# Nanobody variants against a Porphyromonas Rieske domain protein

The target is the Rieske domain-containing protein of Porphyromonas sp. COT-239 OH1446.

Target sequence: MPVHYELHLADPRFRPLSTPGGVVLITQAETSIDALGLGGLIVVRSPLEADRFFAYDLACPLERSREHRLHLDELEAVCETCHSHFDLLSGHGAPLSGPAESPLGRYRALYDRDRGVVSIRP

Starting nanobody, numbered sequentially along the chain: QVQLVESGGGLVQAGGSLRLSCTASGRTNSILLSAWFRQAPGKERDRVSAIYVRGGGPWYHDSVKGRFTISRDNAKNTVYLQMNSLKPEDTAVYYCAALGLIPNSGGGLTWYWGQGTQVTVSS

This is the structural model for those sequences.
């Protein structure tokens, strides 16, 4: 899926990413070049590697539509339609329970420490 | 509250093996992952390995891949670190750690730490 987003860590909206395992959701494009995949973006700071982030598509991999966005429940992504649960913390997006057998859509999260920016790319 | 108790440290010759254990008690259902950290003399505490309670496979620092194996016994709330082919540079205090949810915090997380167990690898 087309993905282009620059996440500025200094923005108060992204304060959860200042801590290990922190998670944010991105559902609104802010610039004309922003692309947020199919359902939006989930961005997670690795709990194990301080300068590493993970990025996932917010659409359920079973339903594969914008109408089936996942929501967060205690740091799992959950589909209200099929009731699948997905891991966010390991970087794999693996299905944990429910009918989905495929992991979350994954994107590259490229951290520029000097600029304090995480670039999300396919 | 989560309490962690390590065991299995000791003195071993280079090339030898040790198995570390860590048993969790208290609010263990709040734990999302268990991990081993180590702190060598004069260095910062650093990550060694981790295992998620649900989902993803184990994680290893590059310096221990292929030599160390992390595993979990869910029934006993116990995490193990099998350390093979030990090197003098593996000498450190090894800490068991668990990352858990803070109740009523909107997804807040905290680390719980054990007391540490000394591993010494002699040449």
């Amino acid at each position: 899926m087309p993905v282009h987003y620059e996440l500025h860590l200094a923005d108060p909206r992204f304060r959860p990413l200042s801590t290990p395992g922190g998670v944010v959701l991105i559902t609104q494009a802010e610039t004309s070049i922003d692309a947020l995949g199919l359902g939006g973006l989930i961005v997670v700071r690795s709990p194990l590697e301080a300068d590493r982030f993970f990025a996932y598509d917010l659409a359920c991999p079973l339903e594969r539509s914008r109408e089936h966005r996942l929501h967060l429940d205690e740091l799992e992504a959950v589909c209200e339609t099929c009731h699948s649960h997905f891991d966010l913390l390991s970087g794999h997006g693996a299905p944990l329970s429910g009918p989905a057998e495929s992991p979350l859509g994954r994107y590259r999260a490229l951290y520029d420490r000097d600029r304090g920016v995480v670039s999300i790319r396919p | 509250q989560v309490q962690l108790v390590e065991s299995g440290g000791g003195l071993v010759q280079a090339g030898g093996s040790l198995r570390l254990s860590c048993t969790a008690s208290g609010r263990t259902n709040s734990i999302l992952l268990s991990a081993w950290f180590r702190q060598a003399p004069g260095k910062e505490r650093d990550r060694v390995s981790a295992i998620y309670v649900r989902g993803g496979g184990p994680w290893y620092h590059d310096s221990v891949k292929g030599r160390f194996t992390i595993s979990r016994d869910n029934a006993k709330n116990t995490v193990y670190l099998q350390m093979n082919s030990l090197k003098p540079e593996d000498t450190a205090v090894y800490y068991c750690a668990a990352l858990g949810l803070i109740p009523n915090s909107g997804g807040g997380l905290t680390w719980y730490w054990g007391q540490g167990t000394q591993v010494t690898v002699s040449s």

All structures and binding outcomes described here come from computational prediction rather than measurement.

## CDR2 and the target surface around Leu89

In short, the first variant, Tyr52Gln with Gly55Trp, is predicted to bind worse than its parent, the starting design. In the parent's CDR2, Tyr52 lies against target Leu89 and Ser90 and hydrogen-bonds to the Leu89 backbone, while Gly55 only grazes target Leu96. The variant cannot be placed reliably on the target, so its contacts are unknown and neither change can be blamed alone.

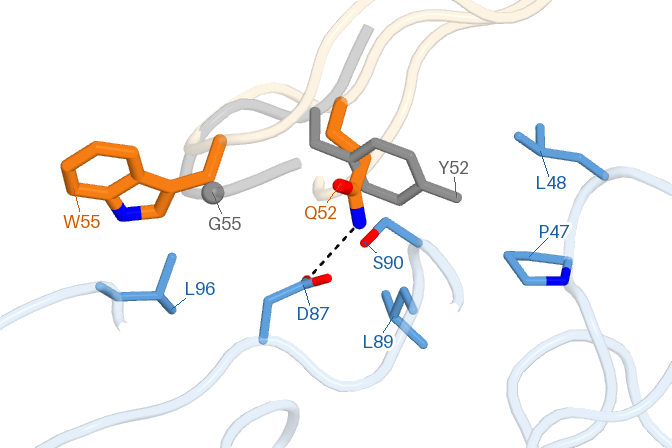
Tyr52Gln and Gly55Trp near target Leu89, Ser90 and Leu96, with old side chains in gray, new ones in orange and target residues in blue. In every panel, a dashed line is a polar contact in that particular model; a bond that most other predictions lack is treated as absent in the text.

Pairing Tyr52Phe with Gly55Val seems to hurt predicted binding. Phenylalanine keeps the ring but lacks the hydroxyl, and valine restricts a backbone that glycine leaves flexible. Either could matter, but again no dependable complex emerges.

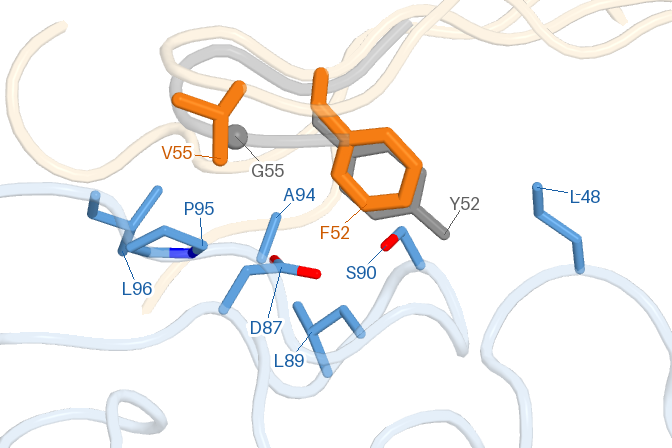
Tyr52Phe and Gly55Val near target Leu89, Ser90, Ala94 and Leu96.

The Tyr52Arg variant is dropped, as it is expected to bind worse. Its placement is also uncertain, but here a single change is responsible. A flexible, charged chain is presumably a poor substitute for a flat ring against target Leu89.

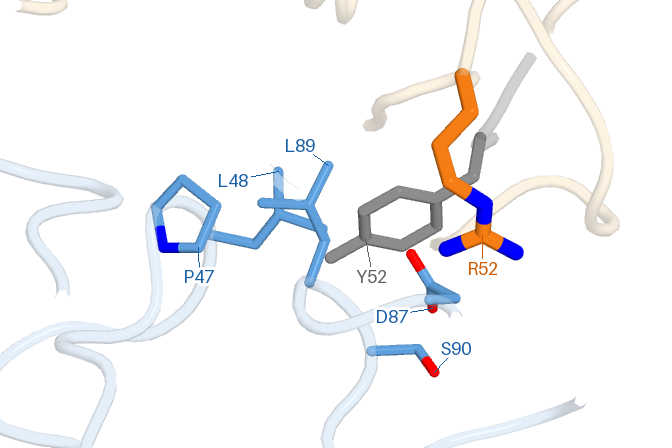
Tyr52Arg near target Leu48, Asp87, Leu89 and Ser90.

For Gly55Val alone, the prediction is weaker binding. The glycine has almost no contact to lose, yet the variant finds no convincing position on the target. The contacts leave this unexplained.

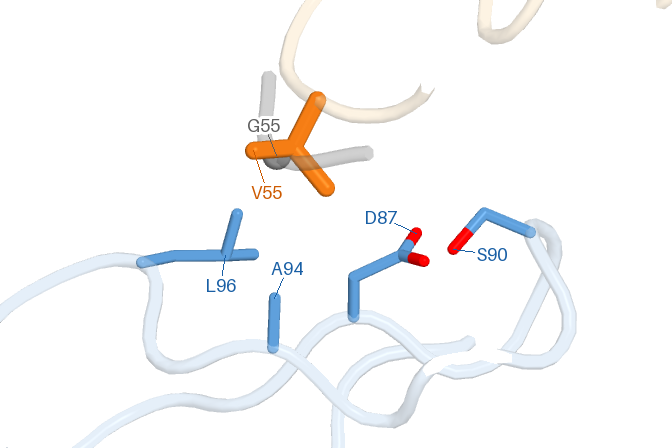
Gly55Val near target Asp87, Ser90, Ala94 and Leu96.

Gly55Tyr seems not to matter for predicted binding, and the parent is retained. The tyrosine rests against target Ala94, where glycine only brushed Leu96. Position 55 can evidently hold a large side chain, so size alone does not account for the valine result.

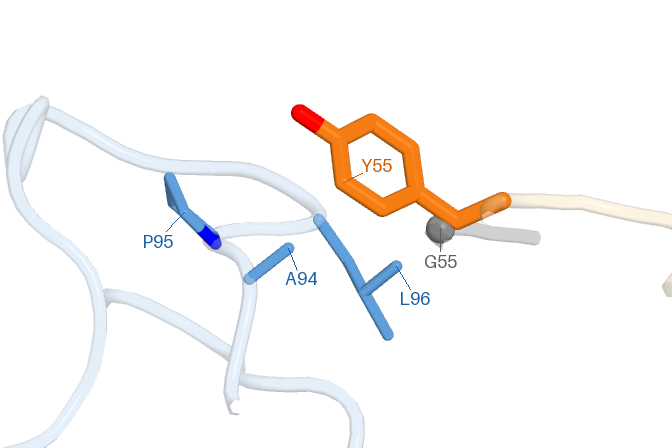
Gly55Tyr beside target Ala94, Pro95 and Leu96.

## The Pro47 and Leu48 loop of the target

The Leu99Lys variant is set aside, with binding predicted to be worse. In the parent, Leu99 of CDR3 makes a nonpolar contact with target Pro47. The variant gives no trustworthy complex, plausibly because proline offers nothing to compensate a charge brought against it.

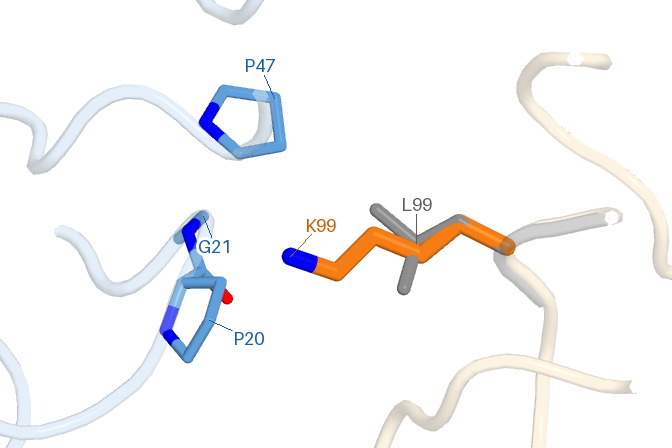
Leu99Lys near target Pro20, Gly21 and Pro47, with the variant laid onto the parent's pose.

The verdict on Ala50Pro is a predicted loss of binding. The binder's Ala50 touches target Leu48 from the base of CDR2, and with proline there the binding mode becomes uncertain. Proline lacks a backbone NH and restricts the chain, which may distort the approach to Tyr52.

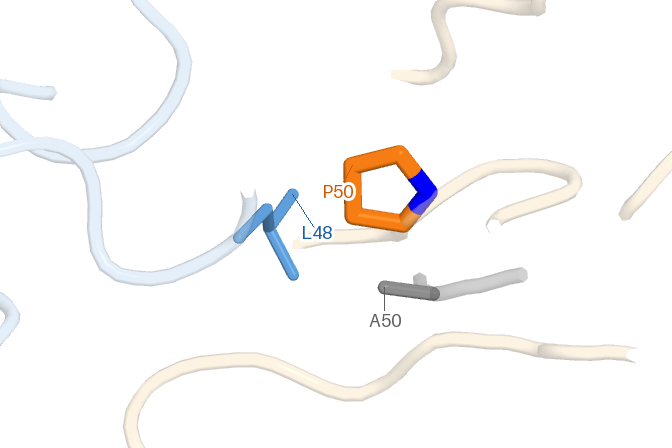
Ala50Pro beside target Leu48.

## CDR1, CDR2 and the surface from Leu75 to His92

Leu32Tyr together with Gly55Val seems to help predicted binding, and this variant becomes the parent. In CDR1, Leu32 reached only target Leu89, whereas Tyr32 spans Leu75 and Leu89. Val55 settles against target Asp87. Some contacts lapse: binder Ala50 leaves Leu48, Arg54 leaves Leu96 and Leu99 leaves Pro47.

Since Gly55Val alone was unfavorable, the tyrosine makes the difference, probably by covering both leucines with its broad ring. Whether the valine contributes in this setting remains open.

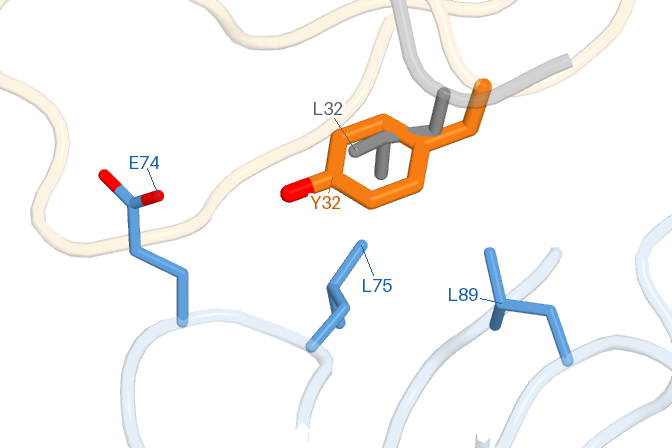
Leu32Tyr beside target Glu74, Leu75 and Leu89.

The Gly57Val variant is kept as the next parent, being predicted to bind better. Gly57 in CDR2 has no consistent contact, but valine reaches target His92, and binder Ala50 regains Leu48. A compact nonpolar group against the histidine probably extends the buried surface without disturbing its neighbors.

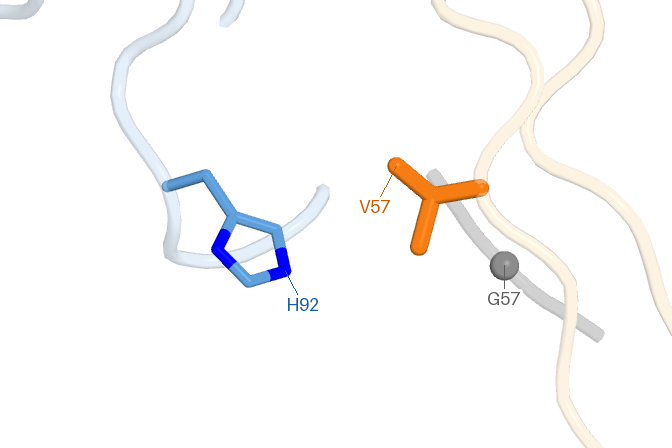
Gly57Val beside target His92.

In brief, Tyr52Arg with Leu101Ile is predicted to bind far worse. The parent's Tyr52 now touches target Pro47 and Leu48 as well as Leu89 and Ser90. Arginine keeps a contact with Leu89 and forms salt bridges with target Glu76 and Asp87, but gives up the rest, including the backbone hydrogen bond. In CDR3, Ile101 loses the contact that leucine made with target Glu74.

The whole binder shifts. Its Tyr32 leaves Leu89, its Leu33 moves from Leu48 to Pro47, and its framework Arg47 trades a hydrogen bond to the Leu48 backbone for a salt bridge with Glu49. The two changes cannot be separated here, but the new charge pairs evidently fail to make up for the lost fit.

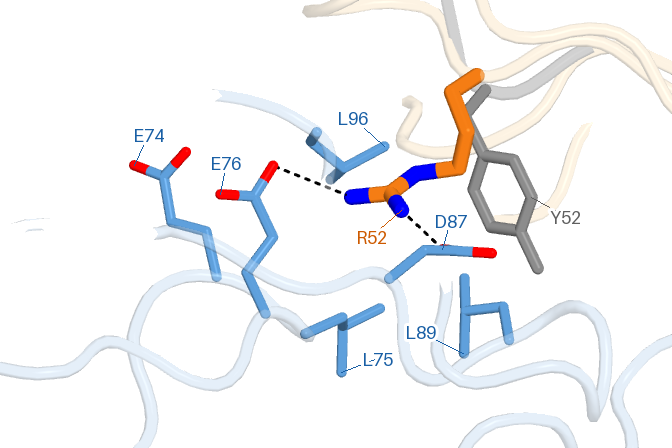
Tyr52Arg near target Glu76, Asp87 and Leu89, with the old binder laid onto the new pose.

## The target's Glu74 loop and Leu48

Leu101His appears to hurt predicted binding, and the parent stands. Histidine remains against target Glu74 and adds a hydrogen bond to it. Binder Leu33 and Leu99 also gain contact with Pro47, and Val55 with Leu96. These gains do not explain the outcome, although a hydrogen bond to an exposed glutamate may be worth little when it only replaces one to water.

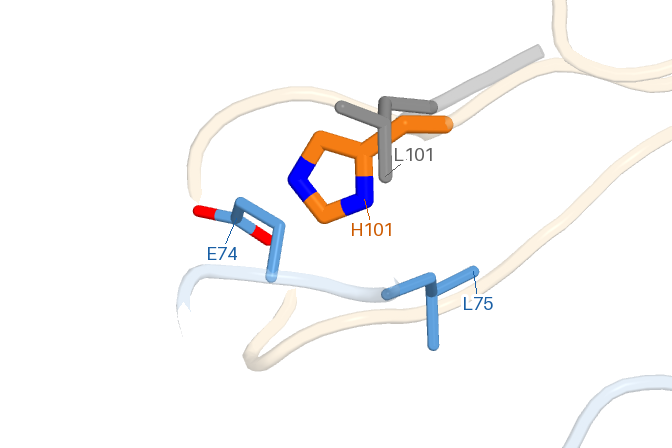
Leu101His beside target Glu74 and Leu75.

The Ala50Leu variant is discarded, with far worse binding predicted. Leucine still touches target Leu48, and binder Leu99 picks up Pro47. However, Tyr52 loses Pro47, Leu48 and its hydrogen bond to the Leu89 backbone. The larger side chain seems to crowd the space that lets the tyrosine seat itself.

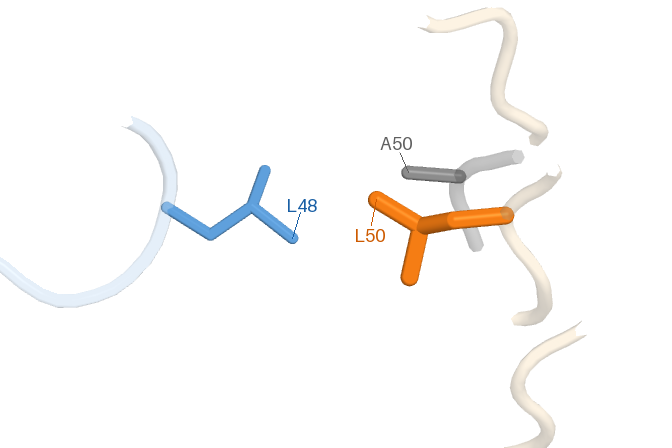
Ala50Leu beside target Leu48.

For Gly107Thr, the short answer is better predicted binding, and the change is carried forward. Gly107 in CDR3 only skims target Leu75, while threonine lies against both Glu74 and Leu75. Binder Tyr32 gains a hydrogen bond to the Leu75 backbone, and Leu109 gains contact with target Gly21. Filling this gap may steady both binder loops against the target.

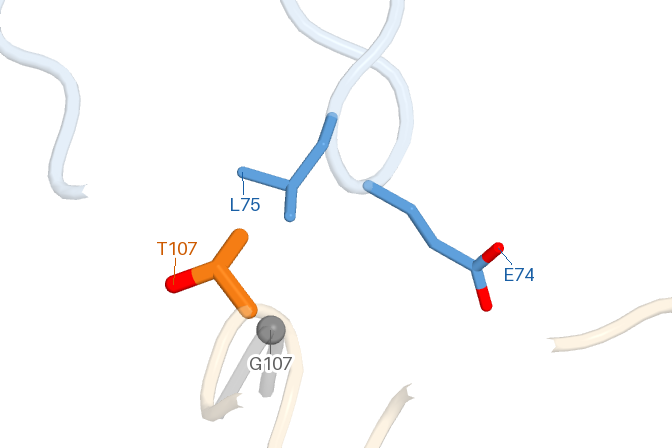
Gly107Thr beside target Glu74 and Leu75.

Leu33Val combined with Thr107Arg seems to improve predicted binding, giving a new parent. Val33 preserves the CDR1 contact with target Leu48 using a shorter side chain. Arg107 retains Glu74 and Leu75 and extends to target Leu72, without forming a salt bridge. Binder Trp111 now meets Leu48, while Leu109 leaves Gly21. The arginine's reach and a closer fit around Leu48 are both plausible causes, and neither change is tested alone.

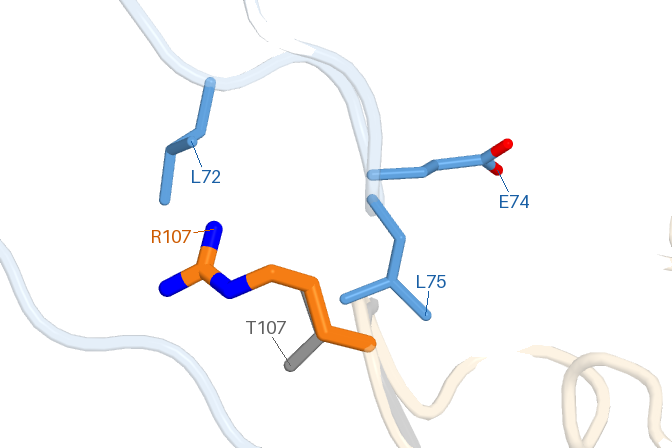
Thr107Arg beside target Leu72, Glu74 and Leu75.

## The aromatic contacts at Leu75 and Leu89

The Tyr52Gln variant is rejected, since it is expected to bind far worse. Glutamine keeps the hydrogen bond to the target's Leu89 backbone, adds another to the Ser90 backbone, and still touches Leu48 and Ser90. It loses the close packing against Pro47 and Leu89, and binder Val57 comes away from His92. Hydrogen bonding alone is therefore unlikely to explain the value of tyrosine, whose ring appears to be needed between these target loops.

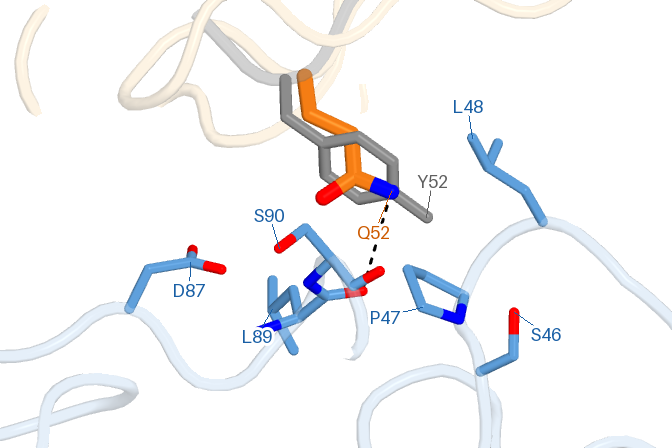
Tyr52Gln among target Pro47, Leu48, Leu89 and Ser90.

The summary for Tyr32Arg with Ala50Val is weaker predicted binding, so neither is adopted. Arg32 stays against target Leu89 and forms a salt bridge with Glu74, but loses the tyrosine's packing and hydrogen bond at Leu75. Val50 still touches target Leu48, yet binder Val33 loses that residue, and Tyr52 loses both Pro47 and its bond to the Leu89 backbone.

New contacts from binder Arg54 to Leu96, Leu101 to Leu75 and Leu109 to the Pro20 backbone do not compensate. The disturbance of Tyr52 echoes Ala50Leu and suggests crowding, though either change could be responsible for the outcome.

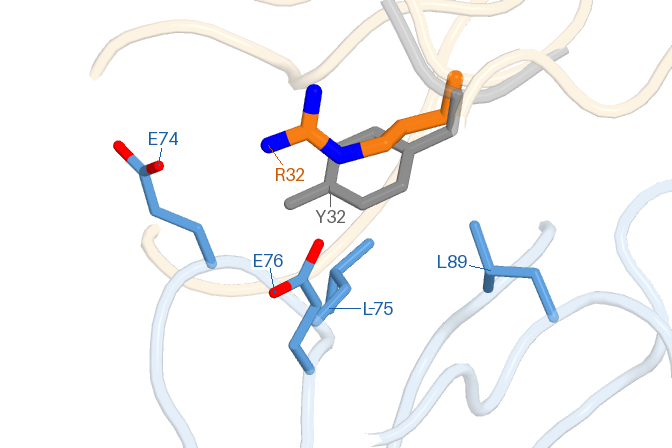
Tyr32Arg near target Glu74, Leu75, Glu76 and Leu89.

## CDR3 alongside Glu74

Gly106Asn appears to make no difference to predicted binding and is not carried forward. The glycine grazes target Glu74, and asparagine makes similarly faint contact with Glu74 and Leu75. Binder Arg107 gains a hydrogen bond to the Glu74 backbone, to no evident benefit. Position 106 probably lies too near the rim for this change to count.

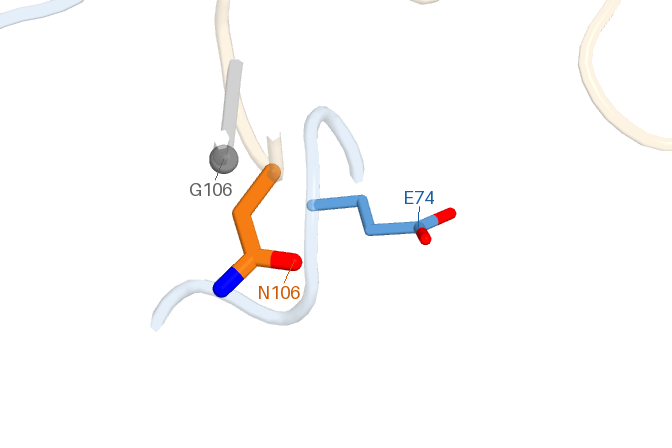
Gly106Asn beside target Glu74.

The Leu101Phe variant is dropped, with a prediction of worse binding. Phenylalanine touches target Glu74 as leucine does. Binder Tyr32 gains a hydrogen bond to Glu74 and Leu109 returns to Gly21, but Arg107 loses its contact with Glu74. As with histidine, a rigid ring may suit this spot less well than leucine, although the contacts give no clear common cause.

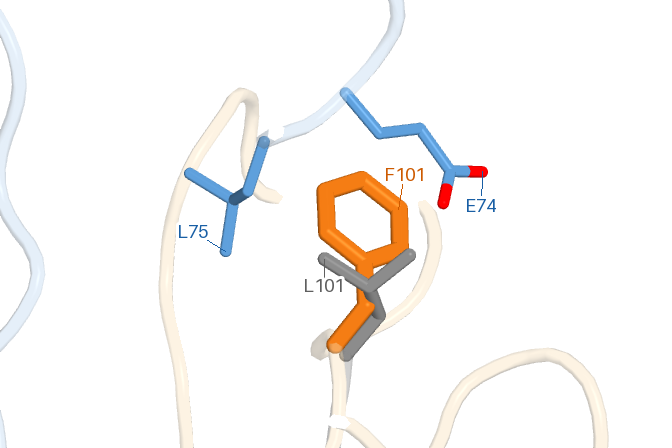
Leu101Phe beside target Glu74 and Leu75.

## What the target asks of a binder

The best design is the variant produced by Leu33Val and Thr107Arg. Relative to the start it carries Leu32Tyr, Leu33Val, Gly55Val, Gly57Val and Gly107Arg, and it is predicted to bind far better, with a confidently modelled interface.

Final sequence: QVQLVESGGGLVQAGGSLRLSCTASGRTNSIYVSAWFRQAPGKERDRVSAIYVRVGVPWYHDSVKGRFTISRDNAKNTVYLQMNSLKPEDTAVYYCAALGLIPNSGRGLTWYWGQGTQVTVSS

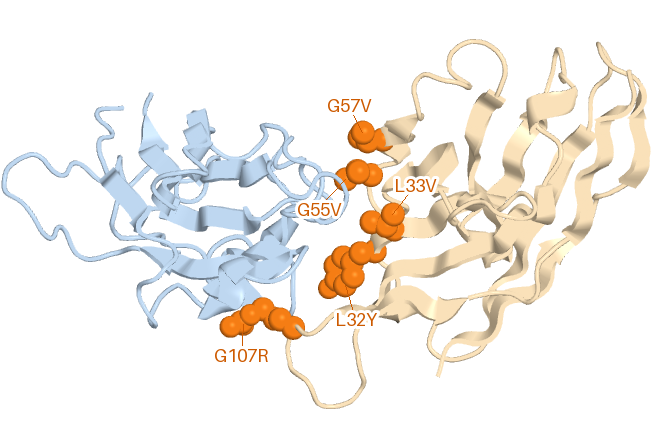
The whole final complex, with the target in pale blue, the binder in pale orange and the side chains that differ from the start as orange spheres.

The predictions favor a binder that covers the target's loop leucines and hydrogen-bonds to the backbone beside them. Tyrosine is preferred at binder position 52, where it joins target Pro47 and Leu48 to Leu89 and Ser90, and at position 32, where it spans Leu75 and Leu89. Target Leu48 is surrounded by binder Val33, Arg47, Ala50, Tyr52, Trp59 and Trp111, and within this group position 50 is best left as a small alanine. Leucine is favored at binder position 99, against Pro47, and at 101, against Glu74.

At the edges, the predictions favor valine at binder position 57 against His92, and a side chain at 107 that reaches Glu74 and Leu75, either threonine or, alongside Val33, arginine. Position 55 depends on context, and asparagine at 106 offers nothing. Binder Arg54 pairs with target Glu76 and Leu109 touches Leu75, though neither is varied.

The changes to avoid are replacement of Tyr52, proline or added bulk at position 50, lysine at 99 and rings at 101. Above all, the predictions argue against trading a well-fitted ring for polar contacts, since every variant that does so fares worse despite any salt bridges or hydrogen bonds it gains.